# Substitutions in a minibinder for phosphopantetheine adenylyltransferase

Target, phosphopantetheine adenylyltransferase: MKPKYHRVAVGGTFDILHEGHKLLLKKCFEVGGEVVIGITSDKLARFKAHYVPPLKDRIKTLQNFLQSIGVSDRAQIVVLEDPYGPTISDKDISAIVVSEETLPRALEINRIRRSRGLPPLDVIVVSLVKDSDLRPLSAAKIRRGEHAWRSFISD

Starting binder: MSLAEFVEELSEMEAKSKDDLLMMLDAFMAIFNVSLEDLSSKKPKEVEANGRKYKVRVAKKKDGSKRIVAFNEKGEPVGQVKIPAKFAKLYDF

Predicted starting complex, target first:
């Protein structure tokens, strides 16, 4: 069966390759022929609220996983020095796989791509939170605080 | 932030521009696994996203505005995109 997309993007810090990261990566290789995996540099990772292992160790862990599922020859690992990487410039990337956490970034990527005359990416959402049922809209008044995605969208 | 919280924020947004609306539509379509072609259908679209089933339909308001609404299996609205009247003609649904 031919993959739906020739090149698919996924991005992250991949600090600990937990089951959520593995689910995202498996989805990428399910829908994409080639996968561009953006991994945040140590410099960019310093803005995280928690300890992040050195880039070298994170890449090694990622490579070992990719090997274990037989997709290493279809993966391109790219170190991200900015939040967008090749997604705002590469014409051959046609989809991005995101979680709840990275969905706002993908929407911003598409705004930038459109401003540059590039086709927007198809955004493929994989929910990583168990029991993440959507709530009836009437319940929205009890939700907490500002969400980061407003800042990404409202520019 | 949970997907539920994200969808709630999306559902309350007021598009200030065509670009805002497009971004809001992109988000909705990605979350609910629905296309513009699906929305152009006269019938509600049954979709499956992240292991859950929804019905998606377009509601047209008296003032010329529209809403794209996703309903859960209980028939409760769980997500929407508000389309102001001034942008409603941009789309064929």

All structures here are predicted, and every binding outcome is computed from them rather than measured.

## Design 1

True or false: isoleucine in place of the starting binder's Ala30 would favor binding to the target.

False; it is predicted to disfavor binding. Ala30, in helix 2, rests against the target's Val123. Isoleucine keeps that contact, but the binder shifts. Its Glu8 and Glu9 reach the target's Lys141 and Ala148, while its Asn50 loses a hydrogen bond to the backbone of target Ser127. The branched side chain may need more room than the site offers. The starting design remains the running best.

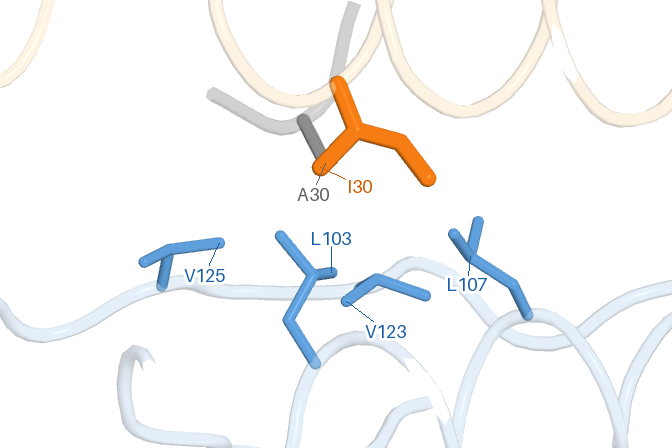
Isoleucine (orange) in place of Ala30 (gray), with target Leu103, Leu107, Val123 and Val125 (blue). Throughout, dashed lines are the polar contacts of just the one model drawn; some don't hold up in repeat predictions, and the text doesn't count them.

## Design 2

Is the design with tryptophan in place of Val78 a weaker or stronger partner for the target?

Weaker, the prediction suggests. Val78, on the binder's strand 4, lies against target Leu134 and Arg135. Tryptophan touches both and adds Pro136, so the contacts alone do not explain the decline. Valine stays.

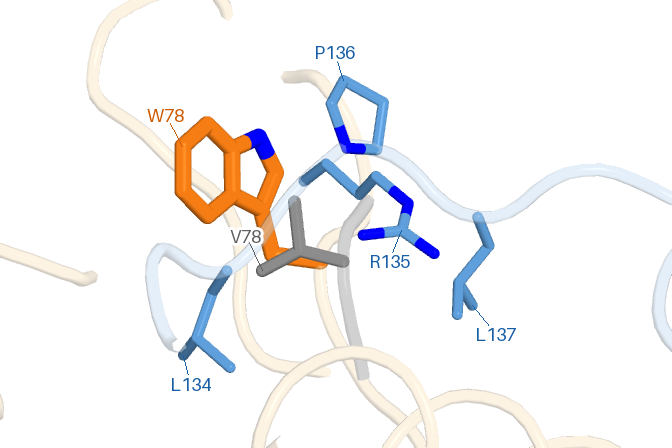
Tryptophan in place of Val78, with target Leu134, Arg135, Pro136 and Leu137.

## Design 3

Does methionine in place of Pro77 make this a better binder?

No, predicted binding is about the same. This binder loop residue forms a backbone-to-backbone hydrogen bond with target Leu137. Methionine preserves it and adds nonpolar contact with Leu137 and Ile142, while binder Ala4 meets target Arg135. The extra contact brings no clear benefit, and proline is retained.

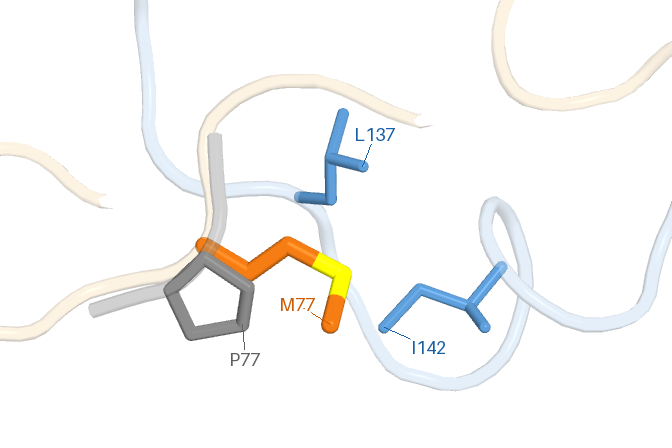
Methionine in place of Pro77, with target Leu137 and Ile142.

## Design 4

What would you expect from arginine in place of Glu9 together with lysine in place of Ile31?

Expect much weaker binding, with no reliable placement of the binder on the target. In the running best, Glu9 in helix 1 has no consistent target contact, while Ile31 in helix 2 touches target Leu103. Putting a charge beside that leucine could be costly, but the charge reversal at position 9 may also matter. Neither substitution is kept.

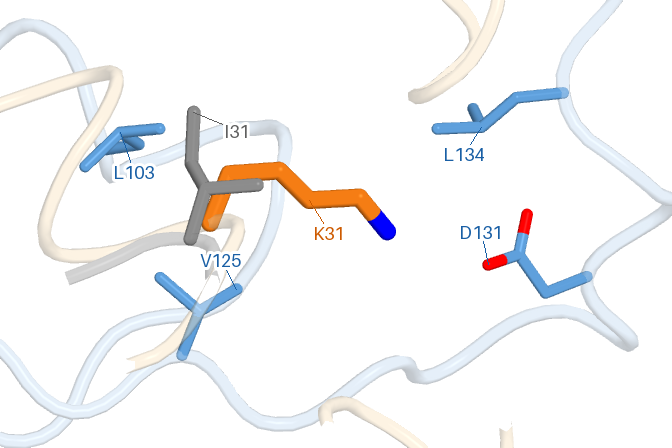
Lysine in place of Ile31, with target Leu103, Val125, Asp131 and Leu134.

## Design 5

Does methionine in place of Ala30 turn the running best into a better or a worse binder?

A far worse one, by prediction. Alanine's methyl group sits against target Val123, whereas the methionine design has no dependable bound arrangement. Together with the isoleucine result, this suggests a space too tight for larger side chains, even flexible, nonpolar ones. Alanine stays.

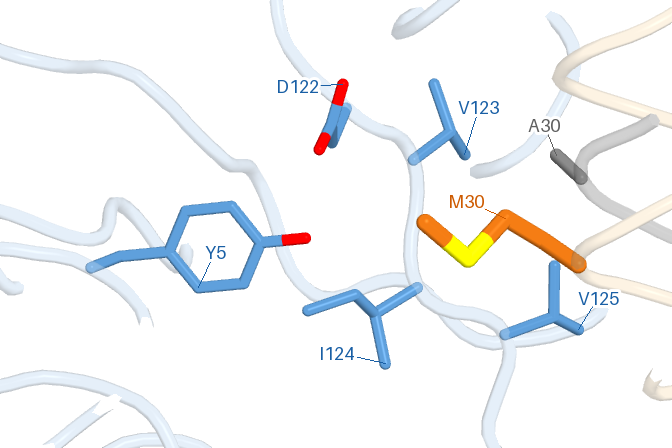
Methionine in place of Ala30, with target Tyr5, Asp122, Val123, Ile124 and Val125.

## Design 6

What is your verdict on leucine in place of Ala27: a help, a hindrance, or neither?

A help to predicted binding. Ala27, in helix 2, touches target Leu107, and leucine reaches Leu103 as well. The longer side chain probably covers this hydrophobic face of the target helix more fully. Elsewhere, the binder's Leu3, Phe6 and Arg67 gain contact with the target's Val125, Glu100 and Ala148, respectively. This design becomes the running best, and Leu27 carries forward.

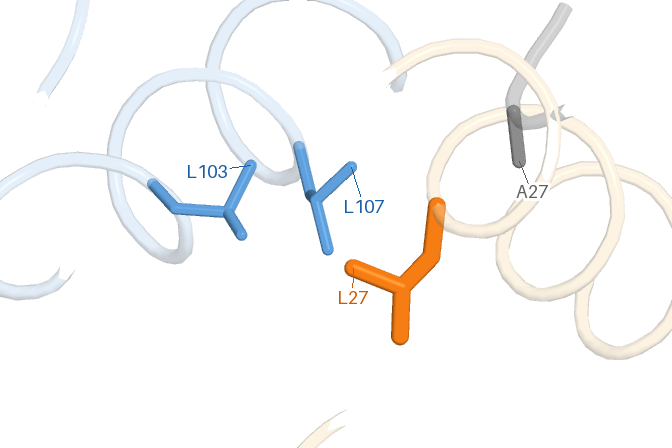
Leucine in place of Ala27, with target Leu103 and Leu107.

## Design 7

True or false: relative to the running best, tryptophan in place of Glu76 plus phenylalanine in place of Pro77 would favor binding.

False; the pair is predicted to disfavor it heavily. In this binder loop, Glu76 leans on target Pro136, and Pro77 touches target Trp149 while making its backbone hydrogen bond to Leu137. With both substitutions, the binder's position becomes uncertain. Adjacent aromatic rings may crowd the loop, though neither can be blamed individually. Both are dropped.

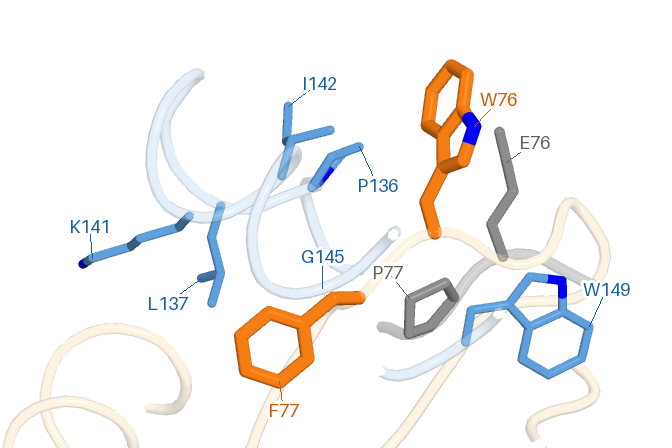
Tryptophan and phenylalanine in place of Glu76 and Pro77, with target Pro136, Leu137, Ile142 and Trp149.

## Design 8

Is the design with arginine in place of Phe6 and methionine in place of Arg57 a weaker or stronger partner?

Much weaker, as modelled. Phe6, in helix 1, nestles against target Glu100, Leu103 and Pro104. Arginine hydrogen-bonds to the Glu100 backbone and still touches Pro104, but gives up Leu103. On the binder's strand 2, position 57 contacts target Phe152 before and after.

Binder Glu12 also loses a salt bridge to target Arg144, and binder Arg67 leaves target Ala148. Losing the aromatic ring is a plausible cause of the decline, but the substitutions are not separated here. Neither is kept.

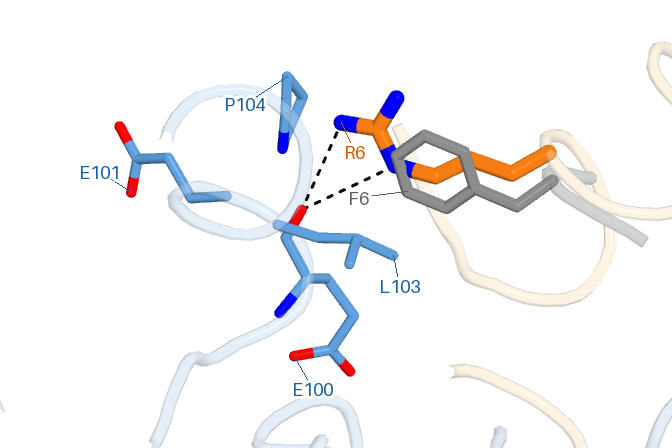
Arginine in place of Phe6, with target Glu100, Glu101, Leu103 and Pro104.

## Design 9

Does arginine in place of Leu22 make this a better binder?

No, it is predicted to be far worse. Leu22, in helix 2, lies along target Arg114, which also forms a salt bridge with binder Asp26. The new design yields no trustworthy complex to inspect, but repulsion between the two arginines is a reasonable inference. Leucine remains.

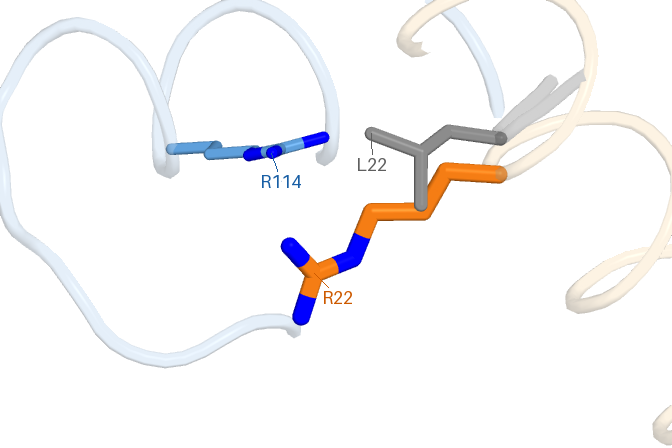
Arginine in place of Leu22, with target Arg114.

## Design 10

What would you expect with proline in place of Ala30 and methionine in place of Arg57?

Expect far weaker binding. The original residues touch target Val123 and Phe152, respectively, and the altered binder finds no convincing fit. Proline lacks the backbone hydrogen that helical hydrogen bonding needs, so it may distort helix 2. However, Met57 also appears in design 8 and could contribute to both declines. The running best is unchanged.

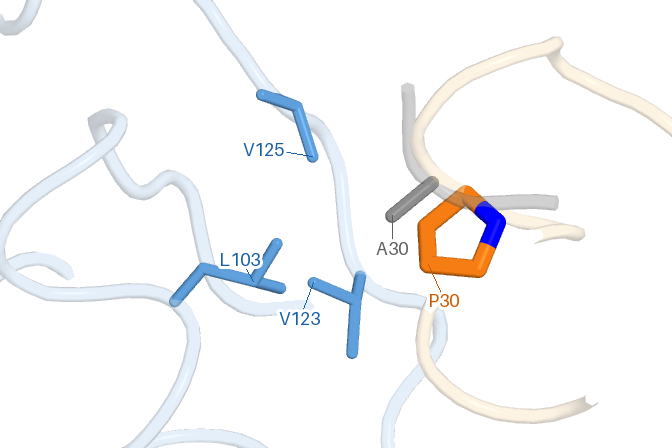
Proline in place of Ala30, with target Leu103, Val123 and Val125.

## Design 11

Do tyrosine in place of Phe6 and valine in place of Lys82 give a better or a worse binder?

A better binder, by prediction. Tyrosine preserves the ring's contacts with target Glu100, Leu103 and Pro104, and adds a hydrogen bond to the Glu100 backbone. Unlike arginine in design 8, it gains that bond without surrendering Leu103. On the binder's strand 4, Lys82 only grazes target Arg144, and valine has no lasting contact.

Elsewhere, binder Asp26 gains a hydrogen bond to target Asn110, while binder Ile31 parts from Leu103. Tyrosine seems the likelier contributor, although it is not tested alone. Both substitutions enter the new running best.

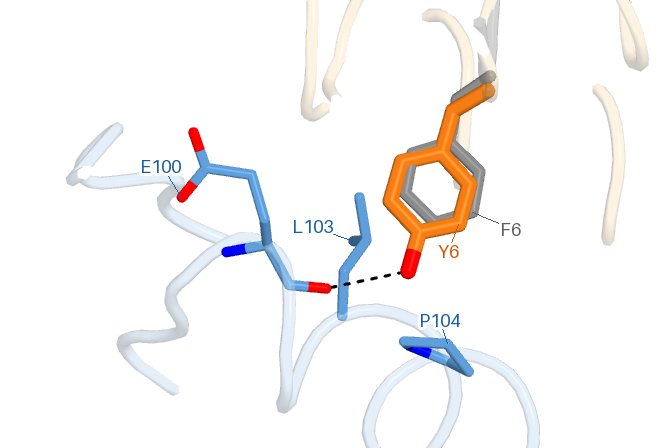
Tyrosine in place of Phe6, with target Glu100, Leu103 and Pro104.

## Design 12

How do you judge glutamate in place of both Ala30 and Arg67: a help, a hindrance, or neither?

A large predicted hindrance, leaving the bound position unresolved. In the running best, Ala30 still meets target Val123, while Arg67, on strand 3, has no stable target contact. Glutamate at position 30 would bring bulk and charge to an apparently snug, nonpolar site, though the reversal at position 67 may share the blame. Both are discarded.

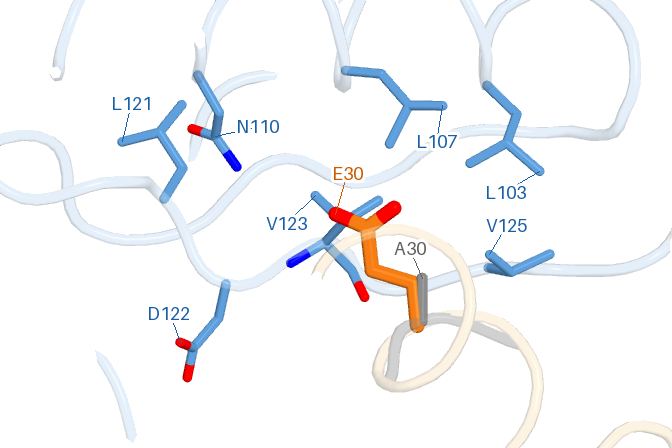
Glutamate in place of Ala30, overlaid on the earlier design's pose, with target Leu103, Leu107, Val123 and Val125.

## Design 13

Is the design with valine in place of Leu3 and glutamate in place of Ala4 a weaker or stronger partner?

Far weaker, it appears from the prediction. Leu3, early in helix 1, touches target Glu100 and Val125, but the shorter valine reaches only Glu100. Glutamate keeps Ala4's contact with target Leu134 and adds a salt bridge to Arg135. The lost hydrophobic contact may outweigh that bridge, or the glutamate may carry its own cost. Neither carries forward.

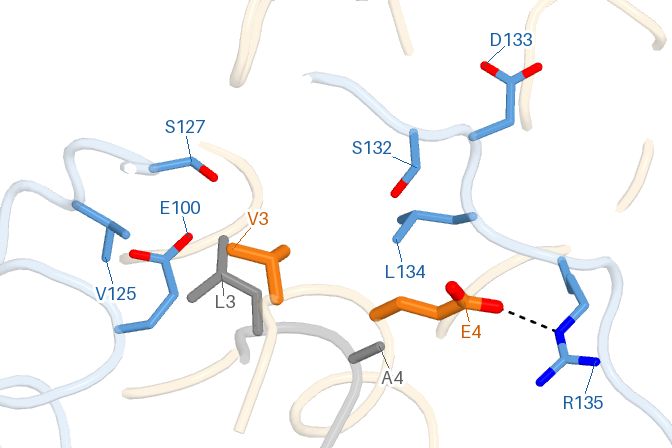
Valine and glutamate in place of Leu3 and Ala4, with target Glu100, Val125, Leu134 and Arg135.

## Design 14

Do glutamine in place of Leu3 and tryptophan in place of Leu22 make this a better binder?

No, computed binding is far worse, and no credible docking emerges. Glutamine would put a polar group where Leu3 meets target Glu100 and Val125, and tryptophan a bulky ring where Leu22 meets target Arg114. Either or both could be responsible. The leucines stay.

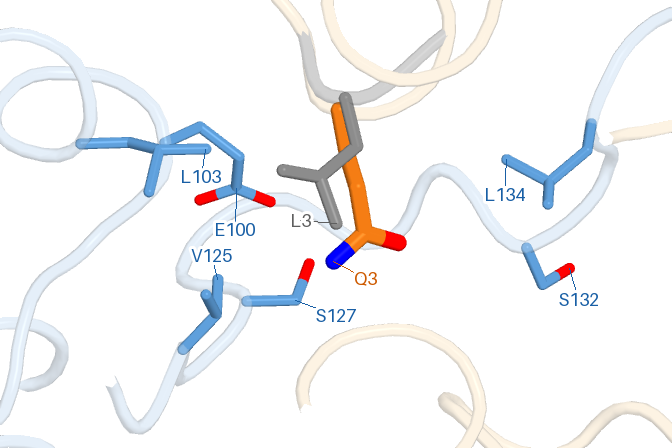
Glutamine in place of Leu3, with target Glu100, Leu103, Val125 and Leu134.

## Design 15

True or false: relative to the running best, lysine in place of both Met29 and Val82 would favor binding.

True, according to the prediction. Neither position 29 in helix 2 nor position 82 on strand 4 holds a persistent target contact before or after. Binder Ser11 gains contact with target Leu137, but the contacts offer no direct explanation for the improvement. Both lysines are kept, returning position 82 to its starting residue.

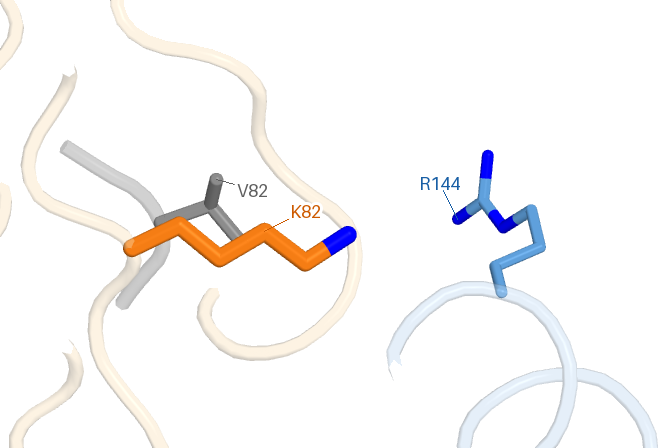
Lysine in place of Val82, with target Arg144.

## What this target wants from a binder

The overall best is design 15: MSLAEYVEELSEMEAKSKDDLLMMLDLFKAIFNVSLEDLSSKKPKEVEANGRKYKVRVAKKKDGSKRIVAFNEKGEPVGQVKIPAKFAKLYDF

It carries tyrosine in place of Phe6, leucine in place of Ala27 and lysine in place of Met29. Its interface is confidently modelled, and its predicted binding is far better than that of the starting design.

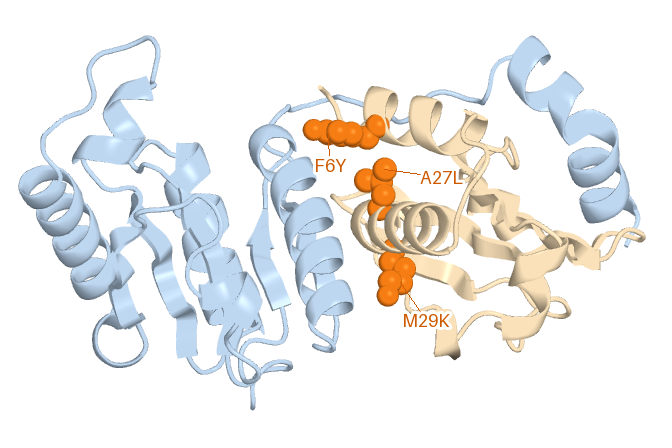
The final complex, with the target pale blue, the binder pale orange and side chains that differ from the start as orange spheres.

The predictions favor well-fitted nonpolar side chains over the target's Leu103, Pro104, Leu107, Val123 and Val125. On the binder, that means leucine at position 27, a small alanine at 30 and, judging from paired substitutions, leucine at 3 and an aromatic ring at 6, where tyrosine also bonds to the backbone of target Glu100. Beside target Arg114, the favored design offers Leu22 for nonpolar contact and Asp26 for a salt bridge.

Along the target's loop from Asp133 to Leu137, the predictions favor keeping the starting arrangement. Binder Ala4, Val7, Phe32, Tyr54 and Val78 gather around target Leu134. Binder Arg52 and Glu8 pair with target Asp133 and Arg135, and binder Pro77 supplies a backbone hydrogen bond to Leu137, a role methionine fills about equally well.

The predictions argue against larger residues at binder position 30, arginine at 22 and tryptophan at 78. Less certainly, because these come only in pairs, they discourage positive charge at 6 or 31, a shorter or polar residue at 3, and adjacent aromatic rings at 76 and 77.